# Changing a nanobody's interface with AF_1994

The target was the uncharacterized protein AF_1994 from Archaeoglobus fulgidus.

Target sequence: SVTVGHTTVYYTNVPDAKAEVLAGYLQEEFGFTSDTDILLSMSGNEYEVRIPSSYSSPSEVEESFKVYFALLASRVSEEVFFGSPVKLVLVTHQNDELFAVKNQYSFEKAGRVFVYFKGVDREQAFNLANYLESLVGENYDWDVIFEQSEGVYHVVPFVGINDASELTPEMENSYQSMATELEDVLGGDVVVHLVNFEGYEVAAFEG

Starting nanobody, numbered sequentially rather than by an antibody scheme: QGQLVESGGGLVQPGGSLRLSCADAGSTFSSYYMAWYRQAPGKERELVARITSGDSTNYADFVKGRFTISRDNAKSTLYLQMNSLKPEDTAMYYCARTKYSGSSFGYDYWGQGTRVTVSA

Predicted structure:
């Protein structure tokens, strides 16, 4: 096993160095203050990470946490395992499975702007991350999904509003300007889709 | 975007009031909620109140109408008005930028906290 702070990783068929990186990553991500045992294994080409929680049943797990956990799987895949397939499993203290996700995106970042991308070049994801960081600064938390389908770039920033009734004229103007500017940055047609933290779209802006 | 700095804690008698403040940079693109959490000695950190960028609010059940979360965008300041304080409200109170729920995990960007003590 390997320990960083309060995070201990027990592992099989995984190099010591990767287990240590995972322990450090999860310690920083979750800020565990009580000793927490993580199980790490590899089967075939997929890493499985079992993360204990105080939840007792699947119905206790909030929808917004499931969205977060799915994005975390992509970050762990990229940041710890160099893009390898990852399955994150949320478990009880008795190691009973509550919820599982697999990474669905590649990942780039600039400051604290996190871009989860699929079907686009890494250079474009990097350009998007840098553009957004230039607007908000290096310490601004922002999760953004970035995809392309049928020749259109879909940029999906998460926002802290519940629904469209909370949009202000200032937000509308800012996101419309963003959609327009992104067509030059990305070199194609863009739609910006605002989603809340439960994953529901609350507005869209065509470039 | 600045550091989160809480203030306004202190010692108060049961039934008293306090107003907590949190200095923060404004939110140009509204990419997170603001929240207050608390942690009593030996207990897990728990959500007290959350506010969206559109001023929609959520409160923990234990609040029961005694606390009010609000913000002043011109001053980039978050507030928690606490009335009818009880000894069980004694805790460190933290301002947070939060995106996802999951009160058992500390995923968010946190301030350093301000201590609230409610005792006779």
């Amino acid at each position: 096993s390997v320990t960083v702070g309060h995070t201990t990783v027990y592992y099989t068929n995984v190099p010591d160095a990767k287990a240590e990186v995972l322990a450090g990553y999860l310690q920083e991500e979750f800020g565990f203050t009580s000793d927490t045992d993580i199980l790490l294994s590899m089967s075939g080409n997929e890493y499985e990470v079992r993360i204990p929680s105080s939840y007792s049943s699947p119905s206790e797990v909030e929808e917004s946490f499931k969205v977060y956990f799915a994005l975390l799987a992509s970050r762990v895949s990229e940041e710890v395992f160099f893009g390898s397939p990852v399955k994150l499993v949320l478990v009880t203290h008795q190691n009973d499975e509550l919820f599982a996700v697999k990474n669905q995106y590649s990942f780039e970042k600039a400051g604290r702007v996190f871009v989860y991308f699929k079907g686009v070049d890494r250079e474009q994801a990097f350009n998007l991350a840098n553009y957004l960081e230039s607007l908000v600064g290096e310490n601004y938390d922002w999760d953004v999904i970035f995809e392309q389908s049928e020749g259109v770039y879909h940029v999906v920033p998460f926002v802290g509003i519940n629904d469209a009734s909370e949009l202000t004229p200032e937000m509308e103007n800012s996101y419309q300007s963003m959609a327009t500017e992104l067509e030059d940055v990305l070199g194609g047609d863009v739609v910006v889709h605002l989603v809340n933290f439960e994953g529901y779209e609350v507005a869209a802006f065509e470039g | 975007q600045g550091q989160l700095v809480e203030s306004g804690g202190g010692l108060v008698q049961p039934g008293g009031s306090l107003r907590l403040s949190c200095a923060d940079a404004g939110s140009t693109f509204s990419s997170y909620y603001m929240a207050w959490y608390r942690q009593a000695p030996g207990k897990e950190r728990e959500l007290v109140a959350r506010i969206t960028s559109g001023d929609s609010t959520n409160y923990a059940d234990f609040v029961k109408g005694r606390f009010t979360i609000s913000r002043d965008n011109a001053k980039s300041t978050l507030y928690l008005q606490m009335n009818s304080l009880k000894p069980e409200d004694t805790a460190m109170y933290y301002c947070a930028r939060t995106k996802y729920s999951g009160s058992s995990f500390g995923y968010d960007y946190w301030g350093q906290g301000t201590r609230v003590t409610v005792s006779a």

All structures and outcomes here were computed, and none was confirmed by experiment.

## CDR3 and the target's Ser64–Tyr68 stretch

The first variant, p.Arg97His + p.Tyr100Ser, was a probable loss in the prediction, so the starting design remained the baseline. Binder Tyr100 had rested against target Ser64, Val67, Tyr68 and Phe197 and hydrogen-bonded to Asp143. The much shorter serine only grazed target Glu62 and Ser64, and neighbouring binder Ser101 lost its backbone bond to that serine. Binder Arg97 had only brushed target Asn139, so the missing ring was the likelier cause, although neither change was tested alone.

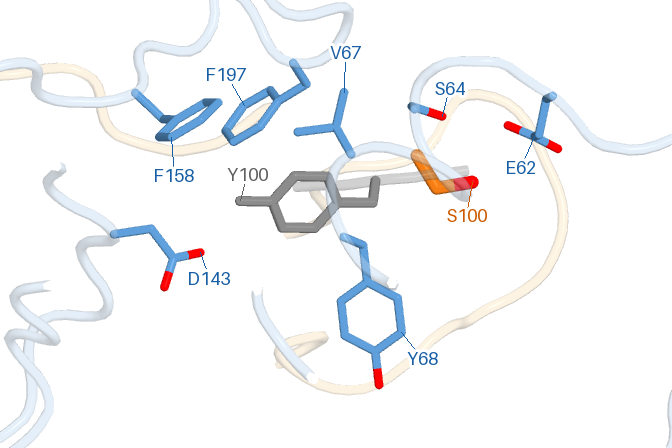
The p.Tyr100Ser change, with the old side chain gray, the new one orange, and target residues including Ser64, Tyr68, Asp143 and Phe197 blue. Throughout, dashed lines are the polar contacts of just the one model drawn; a bond that most other predictions lack is treated as absent in the text.

## The CDR1 pocket and the CDR3 loop

With p.Phe29Trp + p.Thr98Val + p.Lys99Arg, predicted binding improved, and this variant became the baseline. Binder Trp29 occupied the same largely hydrophobic pocket as phenylalanine, formed by target Leu135, Val136, Trp142, Ser174, Tyr175 and Met178. Binder Arg99 kept the salt bridge to target Asp143, while Val98 lightly touched target Phe197. Binder Tyr33 gained a hydrogen bond to target Asn162, and binder Ser30 lost one to target Tyr140. These small differences did not single out a cause.

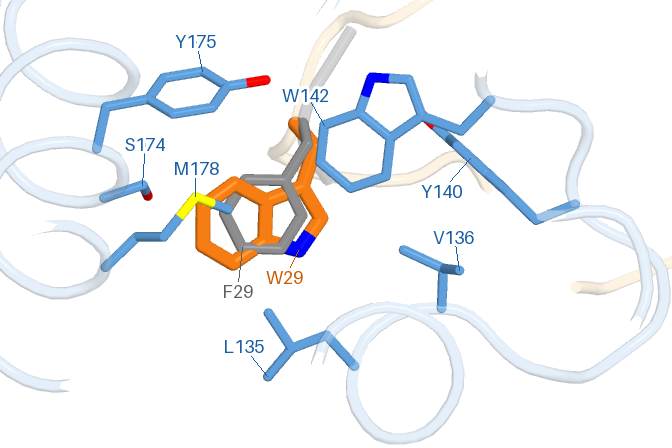
The p.Phe29Trp change among target Leu135, Val136, Trp142 and Tyr175.

Next, p.Trp29Phe + p.Ser104Arg + p.Tyr107Met left predicted binding essentially unchanged and was not kept. Binder Phe29 made the same pocket contacts as tryptophan, and Met107 took over tyrosine's contact with target Tyr68. The long Arg104 side chain reached target Tyr55, where serine had made no lasting contact, without a net benefit to the variant.

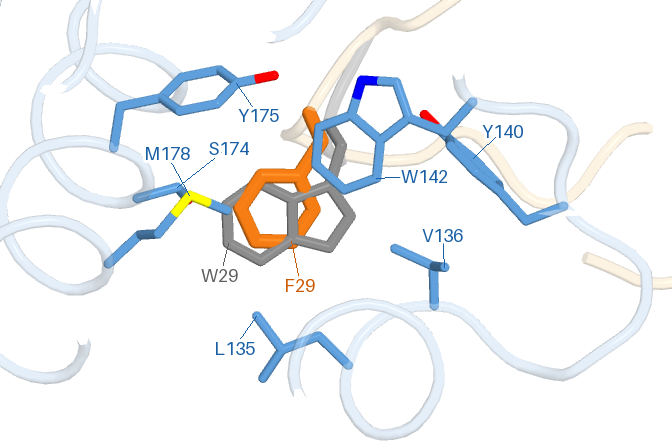
The p.Trp29Phe change beside target Trp142, Tyr175 and Met178.

The pair p.Trp29Phe + p.Ser30Thr came out about level in the prediction, and the baseline stayed. The backbone hydrogen bond of binder residue 29 switched from target Tyr175 to Tyr140. Binder Thr30 lost serine's contact with target Met171 but kept the bond to Gly160, which involved only backbone atoms. The pocket again seemed to accept either aromatic side chain.

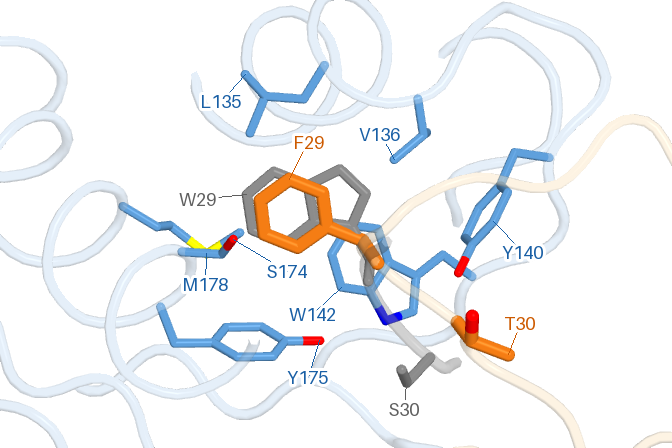
The p.Trp29Phe + p.Ser30Thr changes with target Tyr140, Trp142 and Tyr175.

The single change p.Ser104Phe made the nanobody less likely to bind, by the model, and was dropped. The new ring settled against target Phe30, Phe32, Ile51, Ser53, Phe65 and Leu90, much of which binder Phe105 already used. Phe105 lost target Phe30 and picked up Tyr68, while binder Arg99 lost contact with target Asp141. The adjacent rings may have competed for one hydrophobic patch: a residue can gain many contacts at its neighbours' expense.

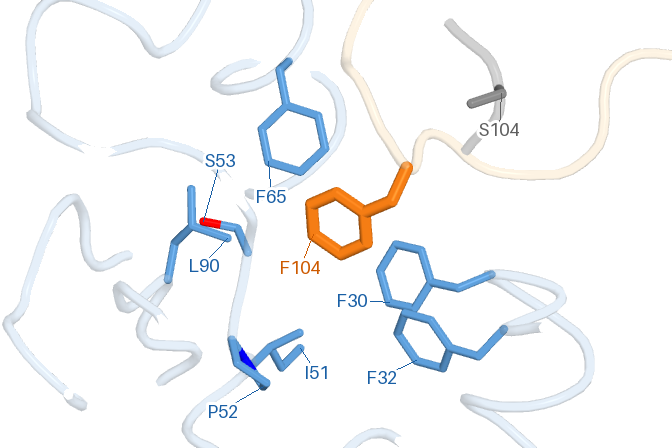
The p.Ser104Phe change, with the old binder laid onto the new pose, near target Phe30, Phe32, Phe65 and Leu90.

Combining p.Trp29Phe + p.Ser101Pro + p.Ser104Arg probably reduced predicted binding, leaving the baseline in place. Binder Phe29 held the pocket, and Pro101 kept the backbone bond to target Ser64 while adding contact with Phe197. Binder Arg104 lay against target Tyr55 and formed a salt bridge with Glu60. These contacts looked favorable and did not explain the result.

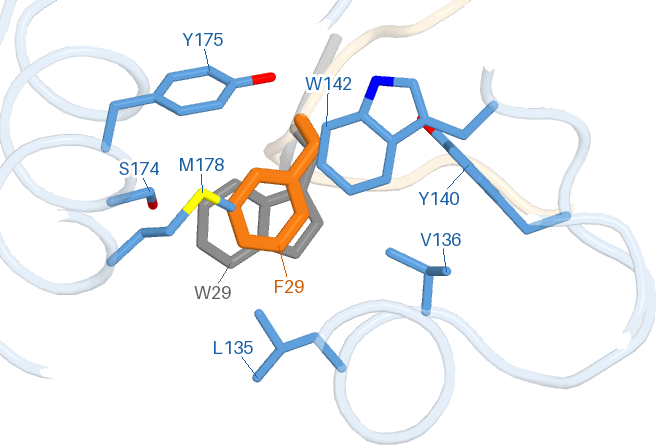
The p.Trp29Phe change with target Leu135, Trp142 and Ser174.

The variant p.Ser27Asp + p.Thr28Pro + p.Trp29Phe + p.Ser101Pro came out ahead in the prediction and became the baseline. CDR1 gathered around target Tyr140: binder Asp27 hydrogen-bonded to it, Pro28 and Phe29 lay against it, and the backbones of Phe29 and Ser30 bonded to it. Binder Tyr32 gained hydrogen bonds to target Asp141, and Pro101 again met target Phe197.

Proline restricts backbone motion and may have steadied this arrangement. Because the changes at 29 and 101 also appeared in the preceding variant, the comparison hinted at positions 27 and 28, but the absence of Arg104 prevented a clean assignment.

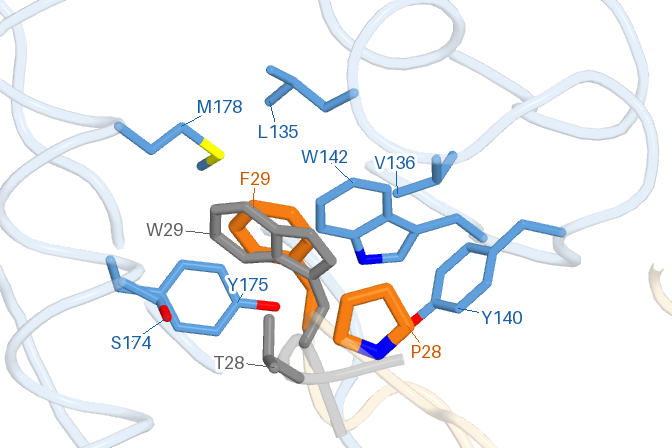
The p.Thr28Pro + p.Trp29Phe changes beside target Tyr140, Trp142 and Tyr175.

## The flanks and tip of CDR3

Predicted binding was about the same with p.Val98Ile + p.Tyr107Thr, which was not carried forward. Binder Ile98, like valine, only skimmed target Phe197, and neither residue at 107 held a steady contact in this comparison. Side chains so loosely engaged presumably had little to gain or lose.

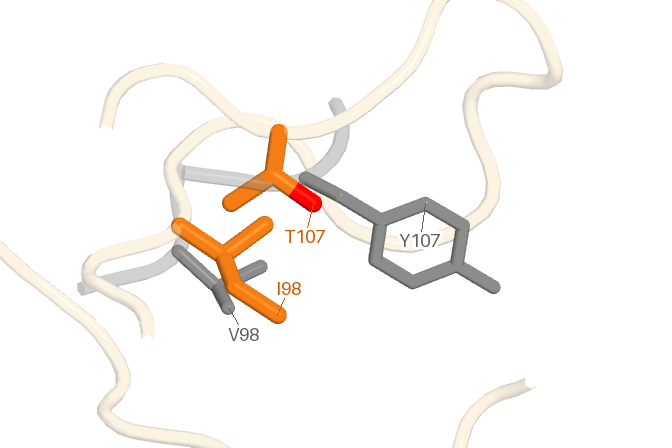
The p.Val98Ile + p.Tyr107Thr changes, with no target residue close enough to be drawn.

The variant p.Ser103Asp + p.Ser104Arg + p.Gly106Thr brought no clear predicted gain or loss, so the baseline held. Binder Ser103 had bonded to target Glu62 through both backbone and side chain. Aspartate kept only the backbone bond and put a negative charge beside the glutamate. Binder Arg104 hydrogen-bonded to target Ser54 and lay along Ser54 and Tyr55, possibly offsetting that cost. Binder Thr106 grazed target Phe30, which Phe105 no longer contacted.

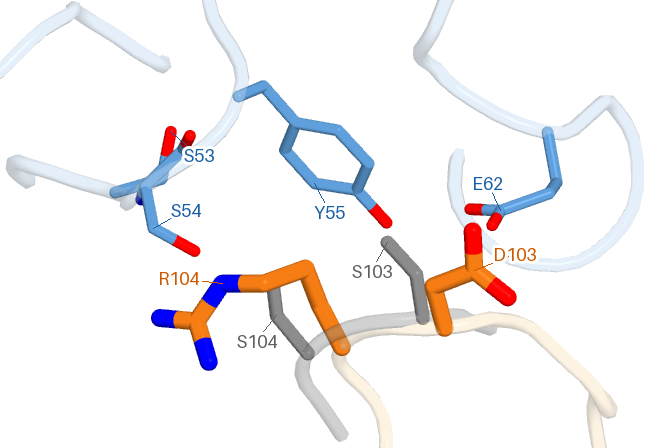
The p.Ser103Asp + p.Ser104Arg changes near target Ser54, Tyr55 and Glu62.

On its own, p.Ser103Asp caused a large predicted loss and was discarded. The model could not place this variant reliably, so its contacts could not be read. Replacing a hydrogen-bond donor with a like charge beside target Glu62 was a plausible cause. The preceding variant had tolerated the same aspartate, suggesting that its other changes, perhaps the positive Arg104, had compensated.

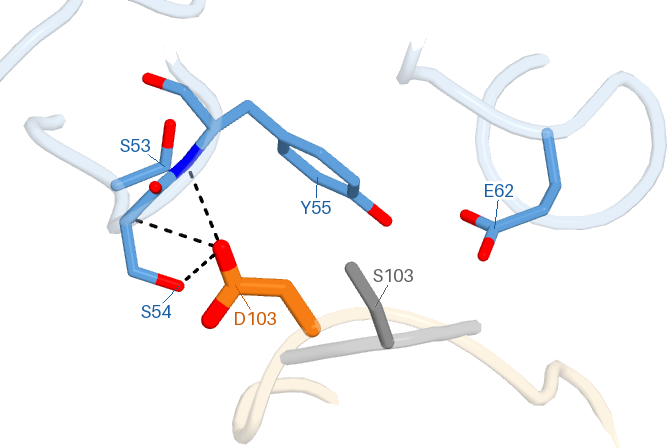
The p.Ser103Asp change with target Ser53, Ser54, Tyr55 and Glu62.

## CDR1 beside target Tyr140

With p.Asp27Ser + p.Pro28Thr + p.Tyr107Thr, the nanobody was about as likely to bind, by the model, and the baseline was retained. Hydrogen bonds from binder residues 27 and 29 to target Tyr140 disappeared, as did those from binder Tyr32 to target Asp141. In exchange, binder Thr28 met target Glu170 and bonded to Ser174, while binder Thr107 reached target Tyr68. CDR1 apparently had two comparable arrangements, so Asp27 and Pro28 were not essential here.

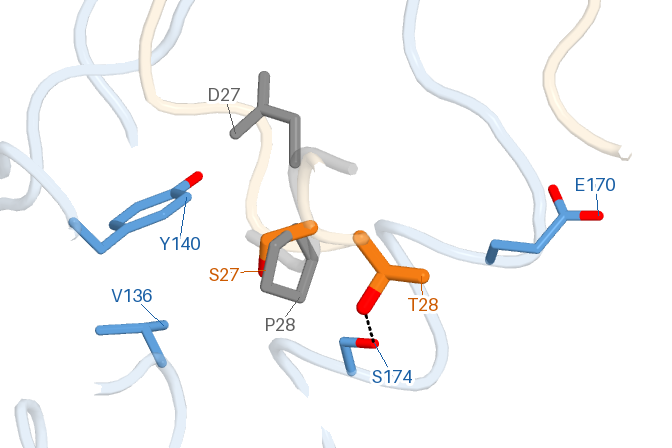
The p.Asp27Ser + p.Pro28Thr changes near target Tyr140, Glu170 and Ser174.

## CDR3 along target Tyr55, Glu62 and Phe65

The variant p.Gly102Ser + p.Ser103Asp + p.Ser104Arg gave a slight predicted gain and became the baseline. Binder Gly102 had only brushed target Tyr55 and Glu62, whereas serine, with its hydroxyl, hydrogen-bonded to both and contacted Phe65. Binder Arg104 bonded to the backbone of target Ser54, lay against Tyr55 and formed a salt bridge with Glu60. Binder Phe105 also reached target Tyr55. Together these additions may have outweighed the repulsion between binder Asp103 and target Glu62.

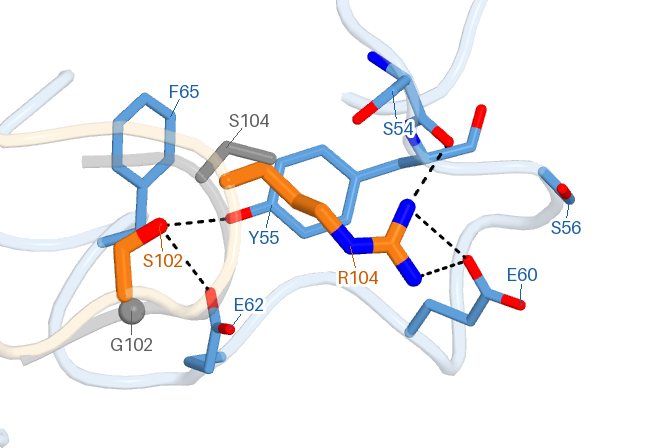
The p.Gly102Ser + p.Ser104Arg changes among target Ser54, Tyr55, Glu60, Glu62 and Phe65.

Adding p.Gly106Thr + p.Tyr107Thr left predicted binding roughly unchanged, and neither change was kept. Binder Thr106 made a glancing contact with target Phe30. Binder Thr107 sat against target Phe30 and Tyr68, where tyrosine had only skimmed Phe30 and Gly31. As before, contacts at this end of the loop seemed to matter little.

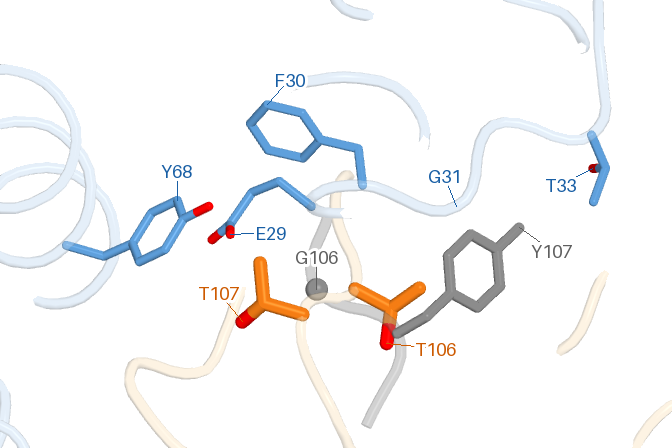
The p.Gly106Thr + p.Tyr107Thr changes beside target Phe30, Gly31 and Tyr68.

The charge reversal p.Asp103Arg came out about even in the prediction and was not adopted. Arginine replaced the like-charge pairing with salt bridges to target Glu60 and Glu62. However, binder Ser102 lost its bond to target Tyr55, Arg104 its bond to target Ser54, and Tyr100 its packing against target Asp143. Better charge matching may have been cancelled by these shifts along the loop.

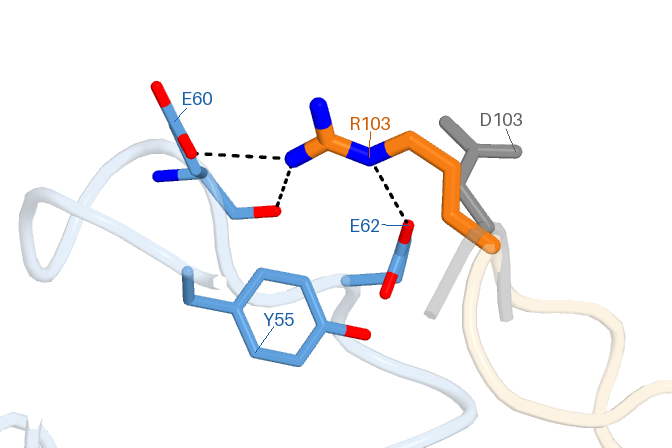
The p.Asp103Arg change with target Tyr55, Glu60 and Glu62.

The variant p.Tyr32Leu + p.Val98Met + p.Phe105Val came out far behind in the prediction and was dropped. Lacking a hydroxyl and a ring, binder Leu32 lost the hydrogen bonds to target Asp141 and the contact with Tyr140. Binder Val105 still touched target Phe30, Phe32 and Phe65 but no longer reached Ser53, Tyr55 or Leu90. Binder Met98 remained peripheral. New contacts, including a salt bridge from binder Arg97 to target Asp141, did not compensate. Removing two well-seated aromatics probably drove the loss, though their shares could not be separated.

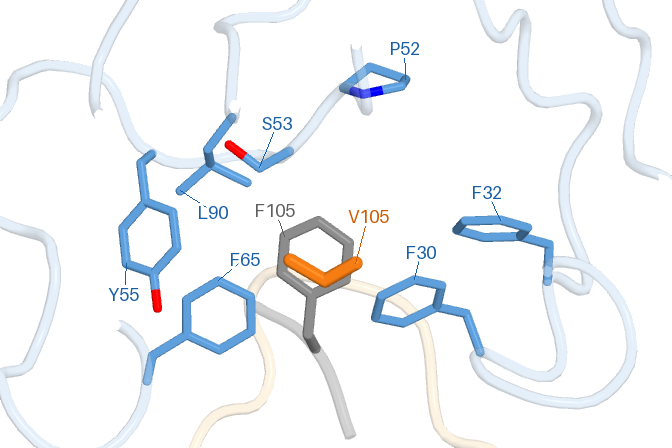
The p.Phe105Val change among target Phe30, Phe32, Tyr55, Phe65 and Leu90.

## The whole interface

The best design came out far ahead of the start in the prediction. It carried p.Ser27Asp + p.Thr28Pro + p.Thr98Val + p.Lys99Arg + p.Ser101Pro + p.Gly102Ser + p.Ser103Asp + p.Ser104Arg.

Final sequence: QGQLVESGGGLVQPGGSLRLSCADAGDPFSSYYMAWYRQAPGKERELVARITSGDSTNYADFVKGRFTISRDNAKSTLYLQMNSLKPEDTAMYYCARVRYPSDRFGYDYWGQGTRVTVSA

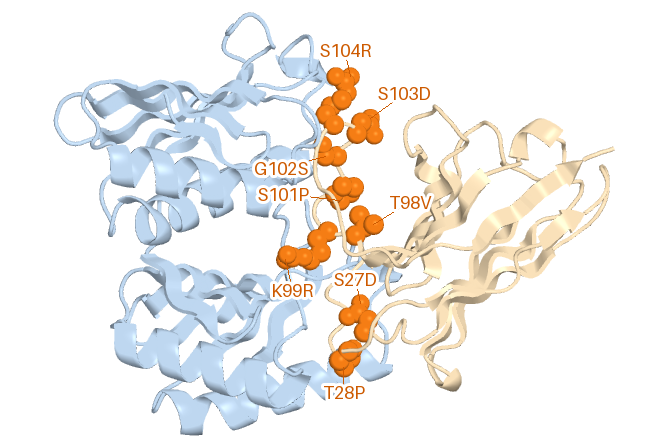
The final complex, with the target pale blue, the binder pale orange and the side chains that differ from the start as orange spheres.

For this target, the predictions favored a binder built on aromatic side chains: phenylalanine or tryptophan at 29 for the pocket around target Trp142, Tyr100 against target Tyr68 and Phe197, Phe105 on the patch around target Phe65, and Tyr32 beside target Asp141. Support for the last three came from variants with several changes.

Around these anchors, the favored binder had a positive residue at 99 facing target Asp143, a small hydrogen-bonding residue at 102, and arginine at 104 near target Glu60. Binder positions 27, 28, 98, 106 and 107 tolerated alternatives. The predictions argued against shrinking the anchors, placing a second phenylalanine at 104, or setting an uncompensated negative charge at 103 beside target Glu62.